# Fitting an antibody Fv to the charged helical face of FliS

The target is FliS, a flagellar export chaperone from a Chloroflexota bacterium. The site poses a mixed chemical problem: hydrophobic side chains lie among arginines and lysine, whose long stems are nonpolar but whose tips need water or a polar partner. A binder has to cover the greasy surface without stranding those charges. All structures and binding effects described here are predicted by computation, and none comes from laboratory measurement.

Target sequence: MAPVPYYAYARAQATTSSQAELAVLLYRGAVRFAAKARIQLSSRDLEGTHKSLLRAQEVLVELMIGFKPGSDQFSQDLFGLHNYIYERLYEANIRKDVAPLDEALRHLRELLETWESISLPPSARPAAASVVSIDRHC

Starting Fv: VH: QVQLVQSGAEVKKPGSSVKVSCEASGVTINDYPFSWVRQAPGQGLEWMGGIIPVYGTTNYAQKFQGRVTITADGLTSTVYMELSRLRSEDTAVYFCARDIYSLFGEFFGLAIWGQGTMVTVSA VL: DIQMTQSPSSLSASVGDRVTITCRASQSIDIFLNWYQQKPGKAPSLLIFSASRLHSGVPSRFSGSGSGTDFTLTISSLQPEDFATYYCQQSLDDPLTFGQGTKVEIK

The predicted pose of the binder on its target:
């Protein structure tokens, strides 16, 4: 099954910018810890790999706490994706294996990019998509 | 509106030590990573080390290990850098900088910089 | 240590020119690359973090791109206030390291 197209979903569920900013901070942290682990694993620093992956797993726990599944499909899919990434990071750590780590990184980078685009000010969006001006006199 | 105000310029003799202060006005420092970065005249930027005040955790570049000490005082919102056994090559402008806020105290980018402190080491 | 190499070390340009500065890391740093601007006698100021994210208040003529080991800072239309020295810096691993700088001068 292809990943949920959360870019469109997140934009439709737009709330205060504080939620999007928090998500960005969490995903940046997760990407950083996983990326650090990837470098440490390549240089055979197993202790460093372990510590960095534990930090990444902790961020995923924070994401699952902060994005609890509700009654809507988006929240359930997002929680499921966070849990999947957590499992990939756990497997990477137990096995010291780059394959599940690289998969987790791919998902985390996609999430970060999506949530960063939601944090953009409205002026960064295509003008044709804006309905800021409503002409009721026509 | 956060400002980092550093102590004034210093002239030191070789073999002595210098301690530069960096006061953050109007904010707590505990959750923010701070770095010390120096710049010799006409040269580039060199990271010396950093601190995460809430944990007291410090990291120093290997070049300065054993000569540099970075400390923080949360009550006065001040970060300090002390460099010992000074040599003429330590003549530089010393900057403190505060990182972008991070939930995990990780270094992302040095968003707020002090004005710099010139330290001149000469006989 | 992760070594950061900038290119070119200096360049001359005119107001309105498109300027491109590159930065290469000695090993992958993913997206964890920052760009700073420094004017003579002043402290550096953050332009871009996480390779492409503009810091608050930075004009949109500045942009960053890249991931892994190769990164680019672009100024789409150079302004008089942009004549300065530019530094890249990796933030993935200690010690944090800067590129040697790129001086942008008036042609």
């Amino acid at each position: 099954m292809a990943p949920v197209p959360y870019y469109a979903y997140a934009r439709a569920q737009a709330t205060t910018s504080s939620q999007a900013e928090l998500a960005v901070l969490l995903y940046r942290g997760a990407v950083r810890f996983a990326a650090k682990a990837r470098i440490q694993l390549s240089s055979r620093d197993l202790e460093g790999t372990h510590k960095s992956l534990l930090r990444a797993q902790e961020v995923l726990v924070e994401l699952m706490i902060g994005f609890k599944p509700g009654s809507d499909q988006f929240s359930q899919d997002l929680f499921g994706l966070h849990n999947y990434i957590y499992e990939r990071l756990y497997e990477a750590n137990i096995r010291k294996d780059v394959a599940p780590l690289d998969e987790a990184l791919r998902h985390l980078r996609e999430l970060l990019e999506t949530w960063e685009s939601i944090s953009l000010p409205p002026s960064a969006r295509p003008a044709a998509a804006s309905v800021v001006s409503i002409d009721r006199h026509c | 509106q956060v400002q980092l105000v550093q102590s004034g310029a210093e002239v030191k003799k070789p073999g002595s030590s210098v301690k530069v202060s960096c006061e953050a006005s109007g904010v707590t420092i505990n959750d923010y990573p701070f770095s010390w970065v120096r710049q010799a005249p006409g040269q580039g930027l060199e990271w010396m080390g950093g601190i995460i005040p809430v944990y007291g955790t410090t990291n120093y570049a290997q070049k300065f290990q054993g000569r540099v000490t970075i400390t923080a005082d949360g009550l006065t919102s001040t970060v300090y850098m002390e460099l010992s056994r000074l040599r003429s090559e330590d003549t530089a402008v010393y900057f403190c900088a505060r990182d972008i806020y991070s939930l995990f105290g990780e270094f992302f980018g040095l968003a707020i910089w002090g004005q710099g402190t010139m330290v001149t080491v000469s006989a | 240590d992760i070594q950061m190499t900038q290119s070119p070390s200096s360049l001359s340009a005119s107001v309105g020119d498109r300027v491109t500065i590159t930065c290469r890391a000695s090993q992958s740093i993913d997206i964890f690359l920052n760009w700073y601007q420094q004017k003579p006698g002043k402290a550096p100021s953050l332009l871009i973090f996480s390779a492409s994210r503009l810091h608050s208040g930075v004009p949109s003529r500045f942009s960053g791109s890249g991931s892994g080991t190769d990164f680019t800072l672009t100024i789409s239309s150079l302004q008089p206030e942009d004549f300065a020295t530019y530094y890249c810096q990796q933030s993935l691993d200690d010690p944090l390291t800067f590129g040697q700088g790129t001086k942008v001068e008036i042609k």

HC and LC mark the binder's heavy and light chains, each numbered sequentially, and residues with no chain label belong to FliS. Each trial is built on and compared with the reference, the best design so far.

At the start, HC L103 and HC F104 in CDR-H3 cover L25, L26, F33 and V59, while HC E106 pairs with R32 and R55. On the light side, LC F32 lies against V31 and R32, LC L92 meets K36 and I39, and LC D30 pairs with R109.

## CDR-H3 and its surroundings

Trial 1 combines HC L103V with LC R53W, and the modelled interaction gets weaker. The shorter valine in CDR-H3 keeps L25 but exchanges L26 for A10. In CDR-L2, tryptophan removes a positive charge near R28 and rests against R28, E116 and L120, with a hydrogen bond to E116 replacing the salt bridge. The pose also shifts. Lost reach or lost charge pairing could be responsible, and the trial cannot separate them.

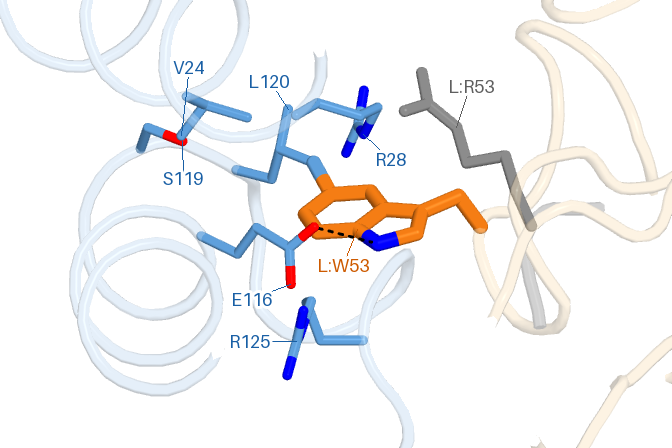
LC R53W is shown near R28, E116 and L120, with the old side chain gray, the new one orange and target residues blue. Throughout, dashed lines are the polar contacts of just the one model drawn; the text counts only contacts that most of the models share.

Trial 2, HC L103F with HC F108E, outperforms the reference in silico. Phenylalanine at HC 103 keeps L25 and, in place of L26, reaches A8, R11 and A12. HC 108 gives up aromatic contact with R28 and R32 for a salt bridge to R32, which HC E106 in turn loses. LC L92 now meets R32 through packing instead of a backbone hydrogen bond. A broader ring on nonpolar surface and an acid beside arginine both make chemical sense, though neither is tested alone. Both edits are carried forward.

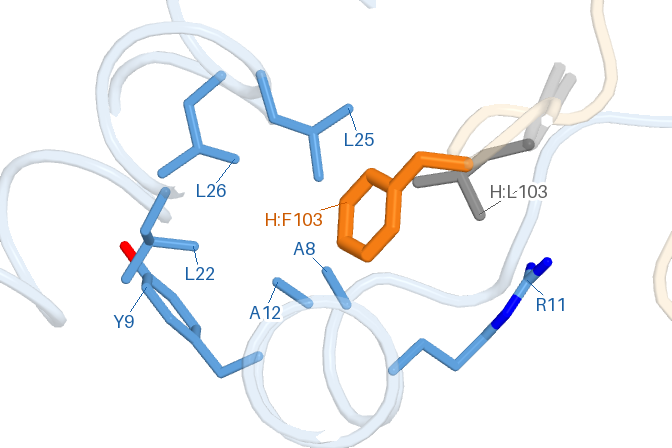
HC L103F is shown with A8, R11, A12, L25 and L26.

## The flanking loops

With HC D31S and LC L92K in trial 3, the modelled interaction gets much weaker, and no reliable bound structure emerges. HC D31 in CDR-H1 only grazes R11 in the reference, whereas LC L92 in CDR-L3 spans R32, A35, K36 and I39. Lysine would bring positive charge to a patch already bordered by it, a plausible but unproven cause.

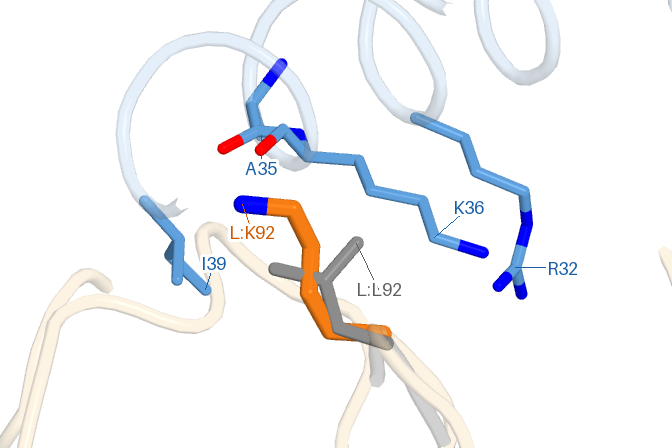
LC L92K, laid onto the reference pose, is shown with R32, A35, K36 and I39.

Trial 4 pairs HC Y55R with HC S102F and performs about the same in silico. In CDR-H2, the tyrosine's hydrogen bond to R11 gives way to an arginine close to the like charge of the target's R55. HC 102 trades a backbone hydrogen bond to R11 for contact with Y9 and Q13. The pose moves, and HC F103 leaves A8, R11 and A12. Gains may offset losses, and the reference stays.

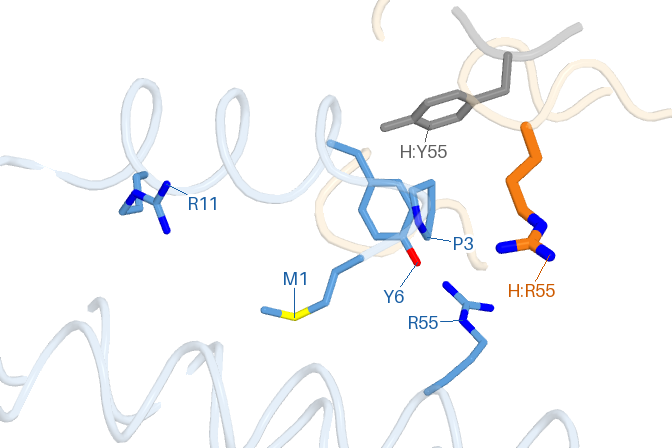
HC Y55R is shown with P3, Y6, R11 and the target's R55.

## The light chain along R28 and R32

Trial 5 introduces LC I31F and LC R53K, and the modelled interaction gets stronger. Isoleucine in CDR-L1 only brushes L112, while phenylalanine settles against both V31 and L112, suggesting that the ring fills available hydrophobic space. Lysine preserves the salt bridge to E116 and the uncomfortable proximity to R28. Elsewhere, HC E108 gains a salt bridge to R28, HC Y55 loses its bond to R11, and LC D30 leaves A35. The ring is the more visible change, but credit belongs to the pair, and both enter the reference.

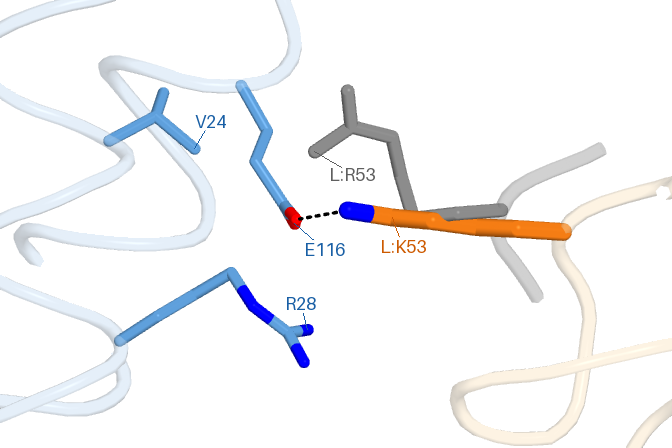
LC R53K is shown with V24, R28 and E116.

In trial 6, LC F32Y with LC S50L underperforms badly in silico. Tyrosine stays against R32 and hydrogen-bonds to its backbone, but loses V31. Leucine in CDR-L2 cannot reproduce the serine's hydrogen bond to R28 and hardly reaches that residue. HC E108 loses its salt bridges to R28 and R32, and LC F31 leaves L112. The new hydrogen bond appears poor compensation for disrupting the polar network around these arginines.

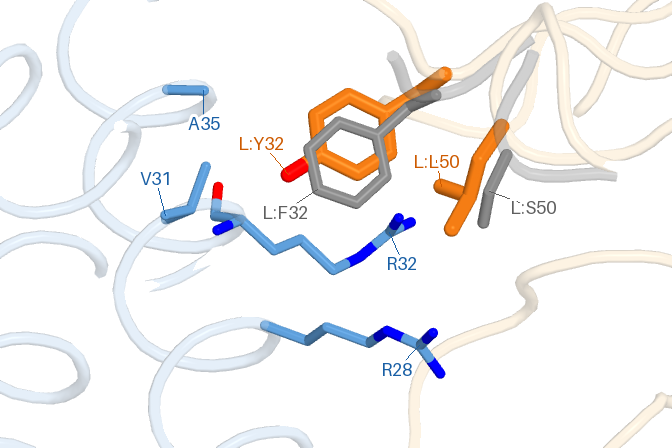
LC F32Y and LC S50L are shown with R28, V31, R32 and A35.

Trial 7 makes the single edit LC S91E, which greatly weakens the modelled interaction. This CDR-L3 position retains its backbone hydrogen bond to R32, but the glutamate forms no salt bridge. The pose shifts: HC E106 picks up R28 and HC F107 meets R32, while HC F103 loses A8 and A12 and HC F104 loses G29. The larger, charged side chain probably fits poorly here, even with an arginine close by.

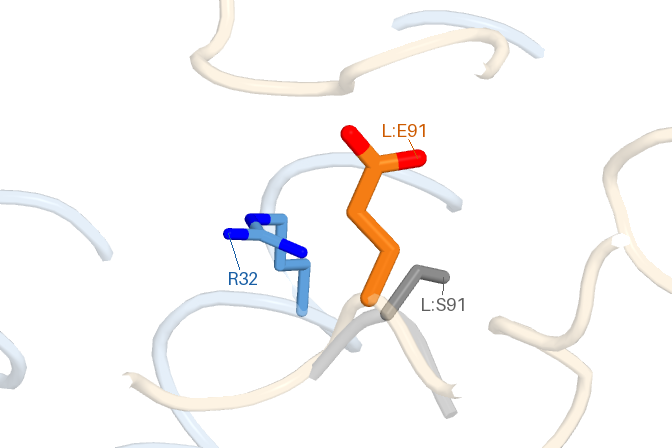
LC S91E is shown beside R32.

Trial 8 tests LC S28V alone, and the variant outperforms the reference in silico. Serine at this CDR-L1 position skims I39, and valine skims I39 and R109. LC D93 gains packing against K36, while LC F32 loses V31 and LC K53 loses its salt bridge to E116. These contacts do not explain the gain, although a branched side chain might steady the loop. The valine is kept.

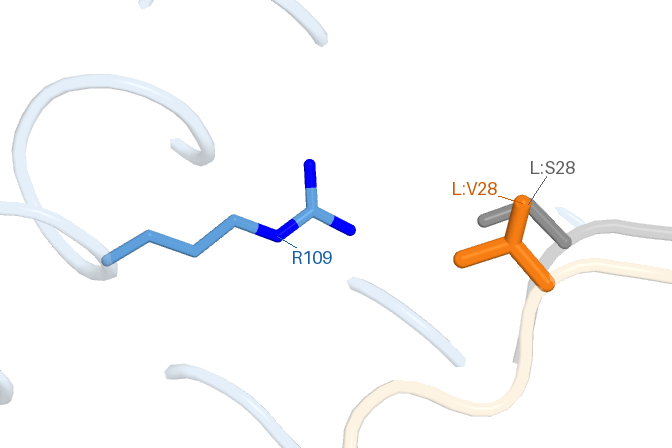
LC S28V is shown near R109.

## The rim and neighbouring hydrophobic contacts

For trial 9, HC Y55M with LC L92F, the modelled interaction is far weaker. HC 55 moves from V4 to Y6, and other heavy-chain residues gain contacts with Y6 and L25. Phenylalanine at LC 92 keeps A35, K36 and I39 but loses R32, and neighbouring LC D93 no longer lies against K36 and I39. Together with trial 3, this suggests that leucine's shape and neutrality suit the patch, though both trials include another edit.

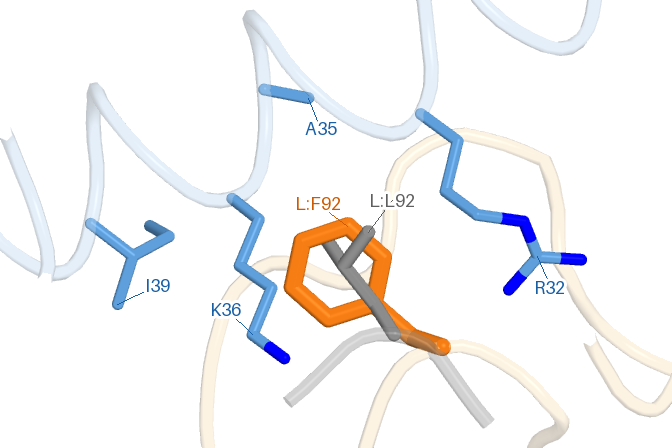
LC L92F is shown with R32, A35, K36 and I39.

Trial 10, HC N30L with HC V54M, leaves the modelled interaction essentially unchanged. Neither position, in CDR-H1 and CDR-H2 respectively, holds a steady target contact before or after, although the pose shifts. Added hydrophobic bulk seems to offer little without a surface to meet, and neither edit is kept.

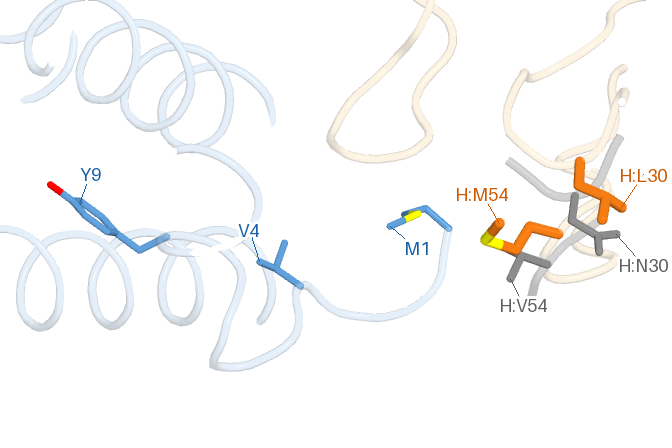
HC V54M and HC N30L are shown with M1, V4 and Y9.

LC F32M, the only edit in trial 11, underperforms by a wide margin in silico. Methionine retains R32 and adds A35, but the pose shifts and LC F31 loses R28 and L112. The salt bridge to R32 passes from HC E108 to HC E106. A flat ring may support the arginine and position the loop better than a flexible chain. Tyrosine also fares poorly in trial 6, alongside another edit, so aromaticity alone may not suffice.

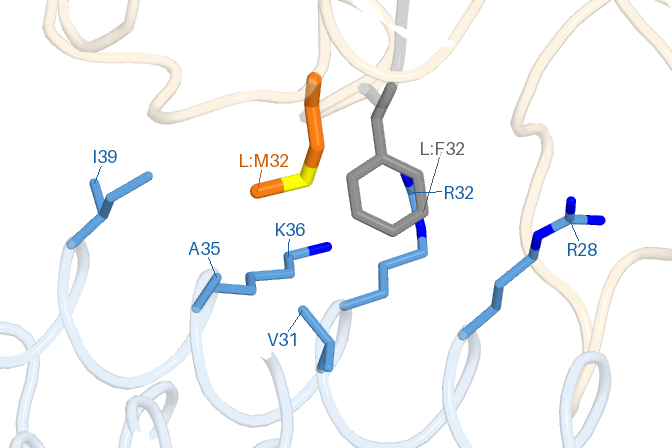
LC F32M is shown with R28, V31, R32, A35, K36 and I39.

Trial 12 combines HC N30G and LC D94Y, with little difference in the modelled interaction. HC 30 still has no lasting target contact, and tyrosine in CDR-L3 only grazes K36, as aspartate does. Both positions appear peripheral, and the reference stands.

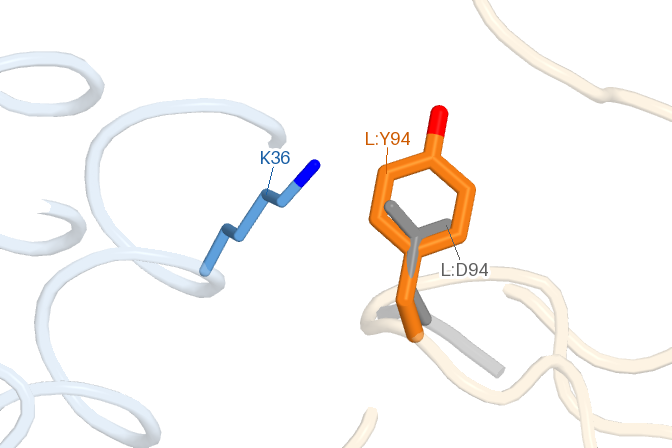
LC D94Y is shown near K36.

## The N-terminal segment and opposite helical contacts

In trial 13, HC Y55I with LC D30P, the modelled interaction weakens sharply, and the complex cannot be placed with confidence. In the reference, HC Y55 touches V4, while LC D30 lies against V31 and pairs with R109. Proline removes that acid and restricts the CDR-L1 backbone. Either change could matter, and a contribution from the isoleucine cannot be excluded.

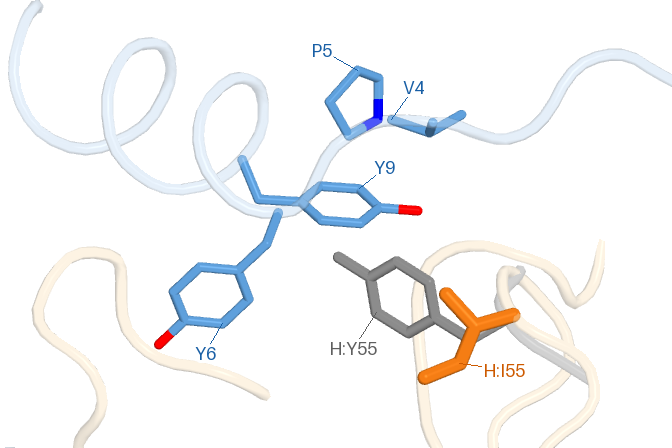
HC Y55I, laid onto the reference pose, is shown with V4, P5, Y6 and Y9.

Trial 14 makes HC F104I alone, and it underperforms in silico. Phenylalanine covers L26, G29, F33 and V59. In a shifted pose, isoleucine instead meets V4, P5, Y6, Y9 and R55, keeping the backbone hydrogen bond to R55. HC F103 gains Y6 and HC E106 regains R32, but these contacts apparently cannot replace a ring seated against the helices.

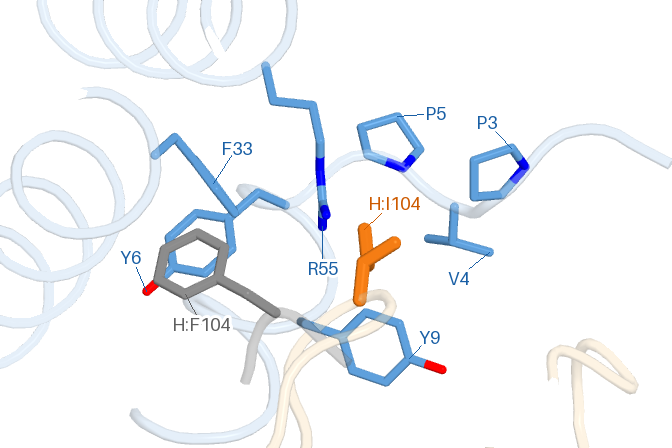
HC F104I is shown with V4, P5, Y6, Y9, F33 and R55.

## What the FliS site asks for

The best design is the one from trial 8, carrying HC L103F, HC F108E, LC S28V, LC I31F and LC R53K. It far outperforms the start in silico, and its interface is predicted with confidence.

Final Fv: VH: QVQLVQSGAEVKKPGSSVKVSCEASGVTINDYPFSWVRQAPGQGLEWMGGIIPVYGTTNYAQKFQGRVTITADGLTSTVYMELSRLRSEDTAVYFCARDIYSFFGEFEGLAIWGQGTMVTVSA VL: DIQMTQSPSSLSASVGDRVTITCRASQVIDFFLNWYQQKPGKAPSLLIFSASKLHSGVPSRFSGSGSGTDFTLTISSLQPEDFATYYCQQSLDDPLTFGQGTKVEIK

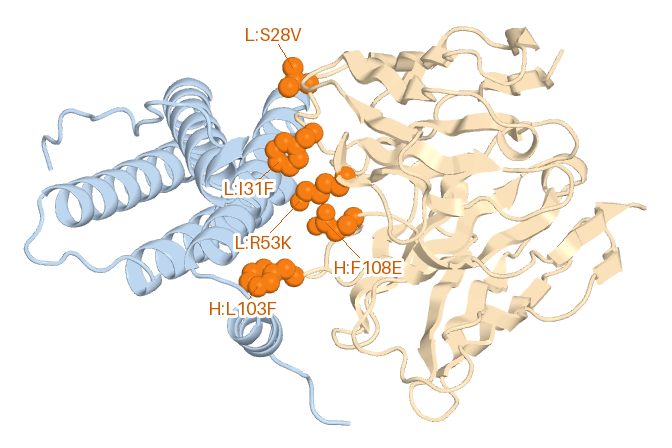
The whole final complex is shown with FliS in pale blue, the Fv in pale orange and side chains that differ from the start as orange spheres.

The predictions favor aromatic coverage of the hydrophobic surface: HC F104 over L26, G29, F33 and V59, HC F103 against L25 and L26 in the final model, LC F31 against R28, V31 and L112, and LC F32 against R32. Single edits support the rings at HC 104 and LC 32, while the others arrive in pairs. Leucine is favored at LC 92, a small serine at LC 91 and valine at LC 28.

Around that core, the predictions favor well-placed polar partners: HC E108 for R32, HC E106 for R55, LC D30 for R109 and LC S50 for R28. They argue against glutamate at LC 91 and against swapping the core rings for aliphatic chains. On evidence from paired edits, they also discourage lysine or phenylalanine at LC 92, leucine at LC 50 and proline at LC 30. The edits tried at HC 30, HC 54 and LC 94 bring no predicted benefit.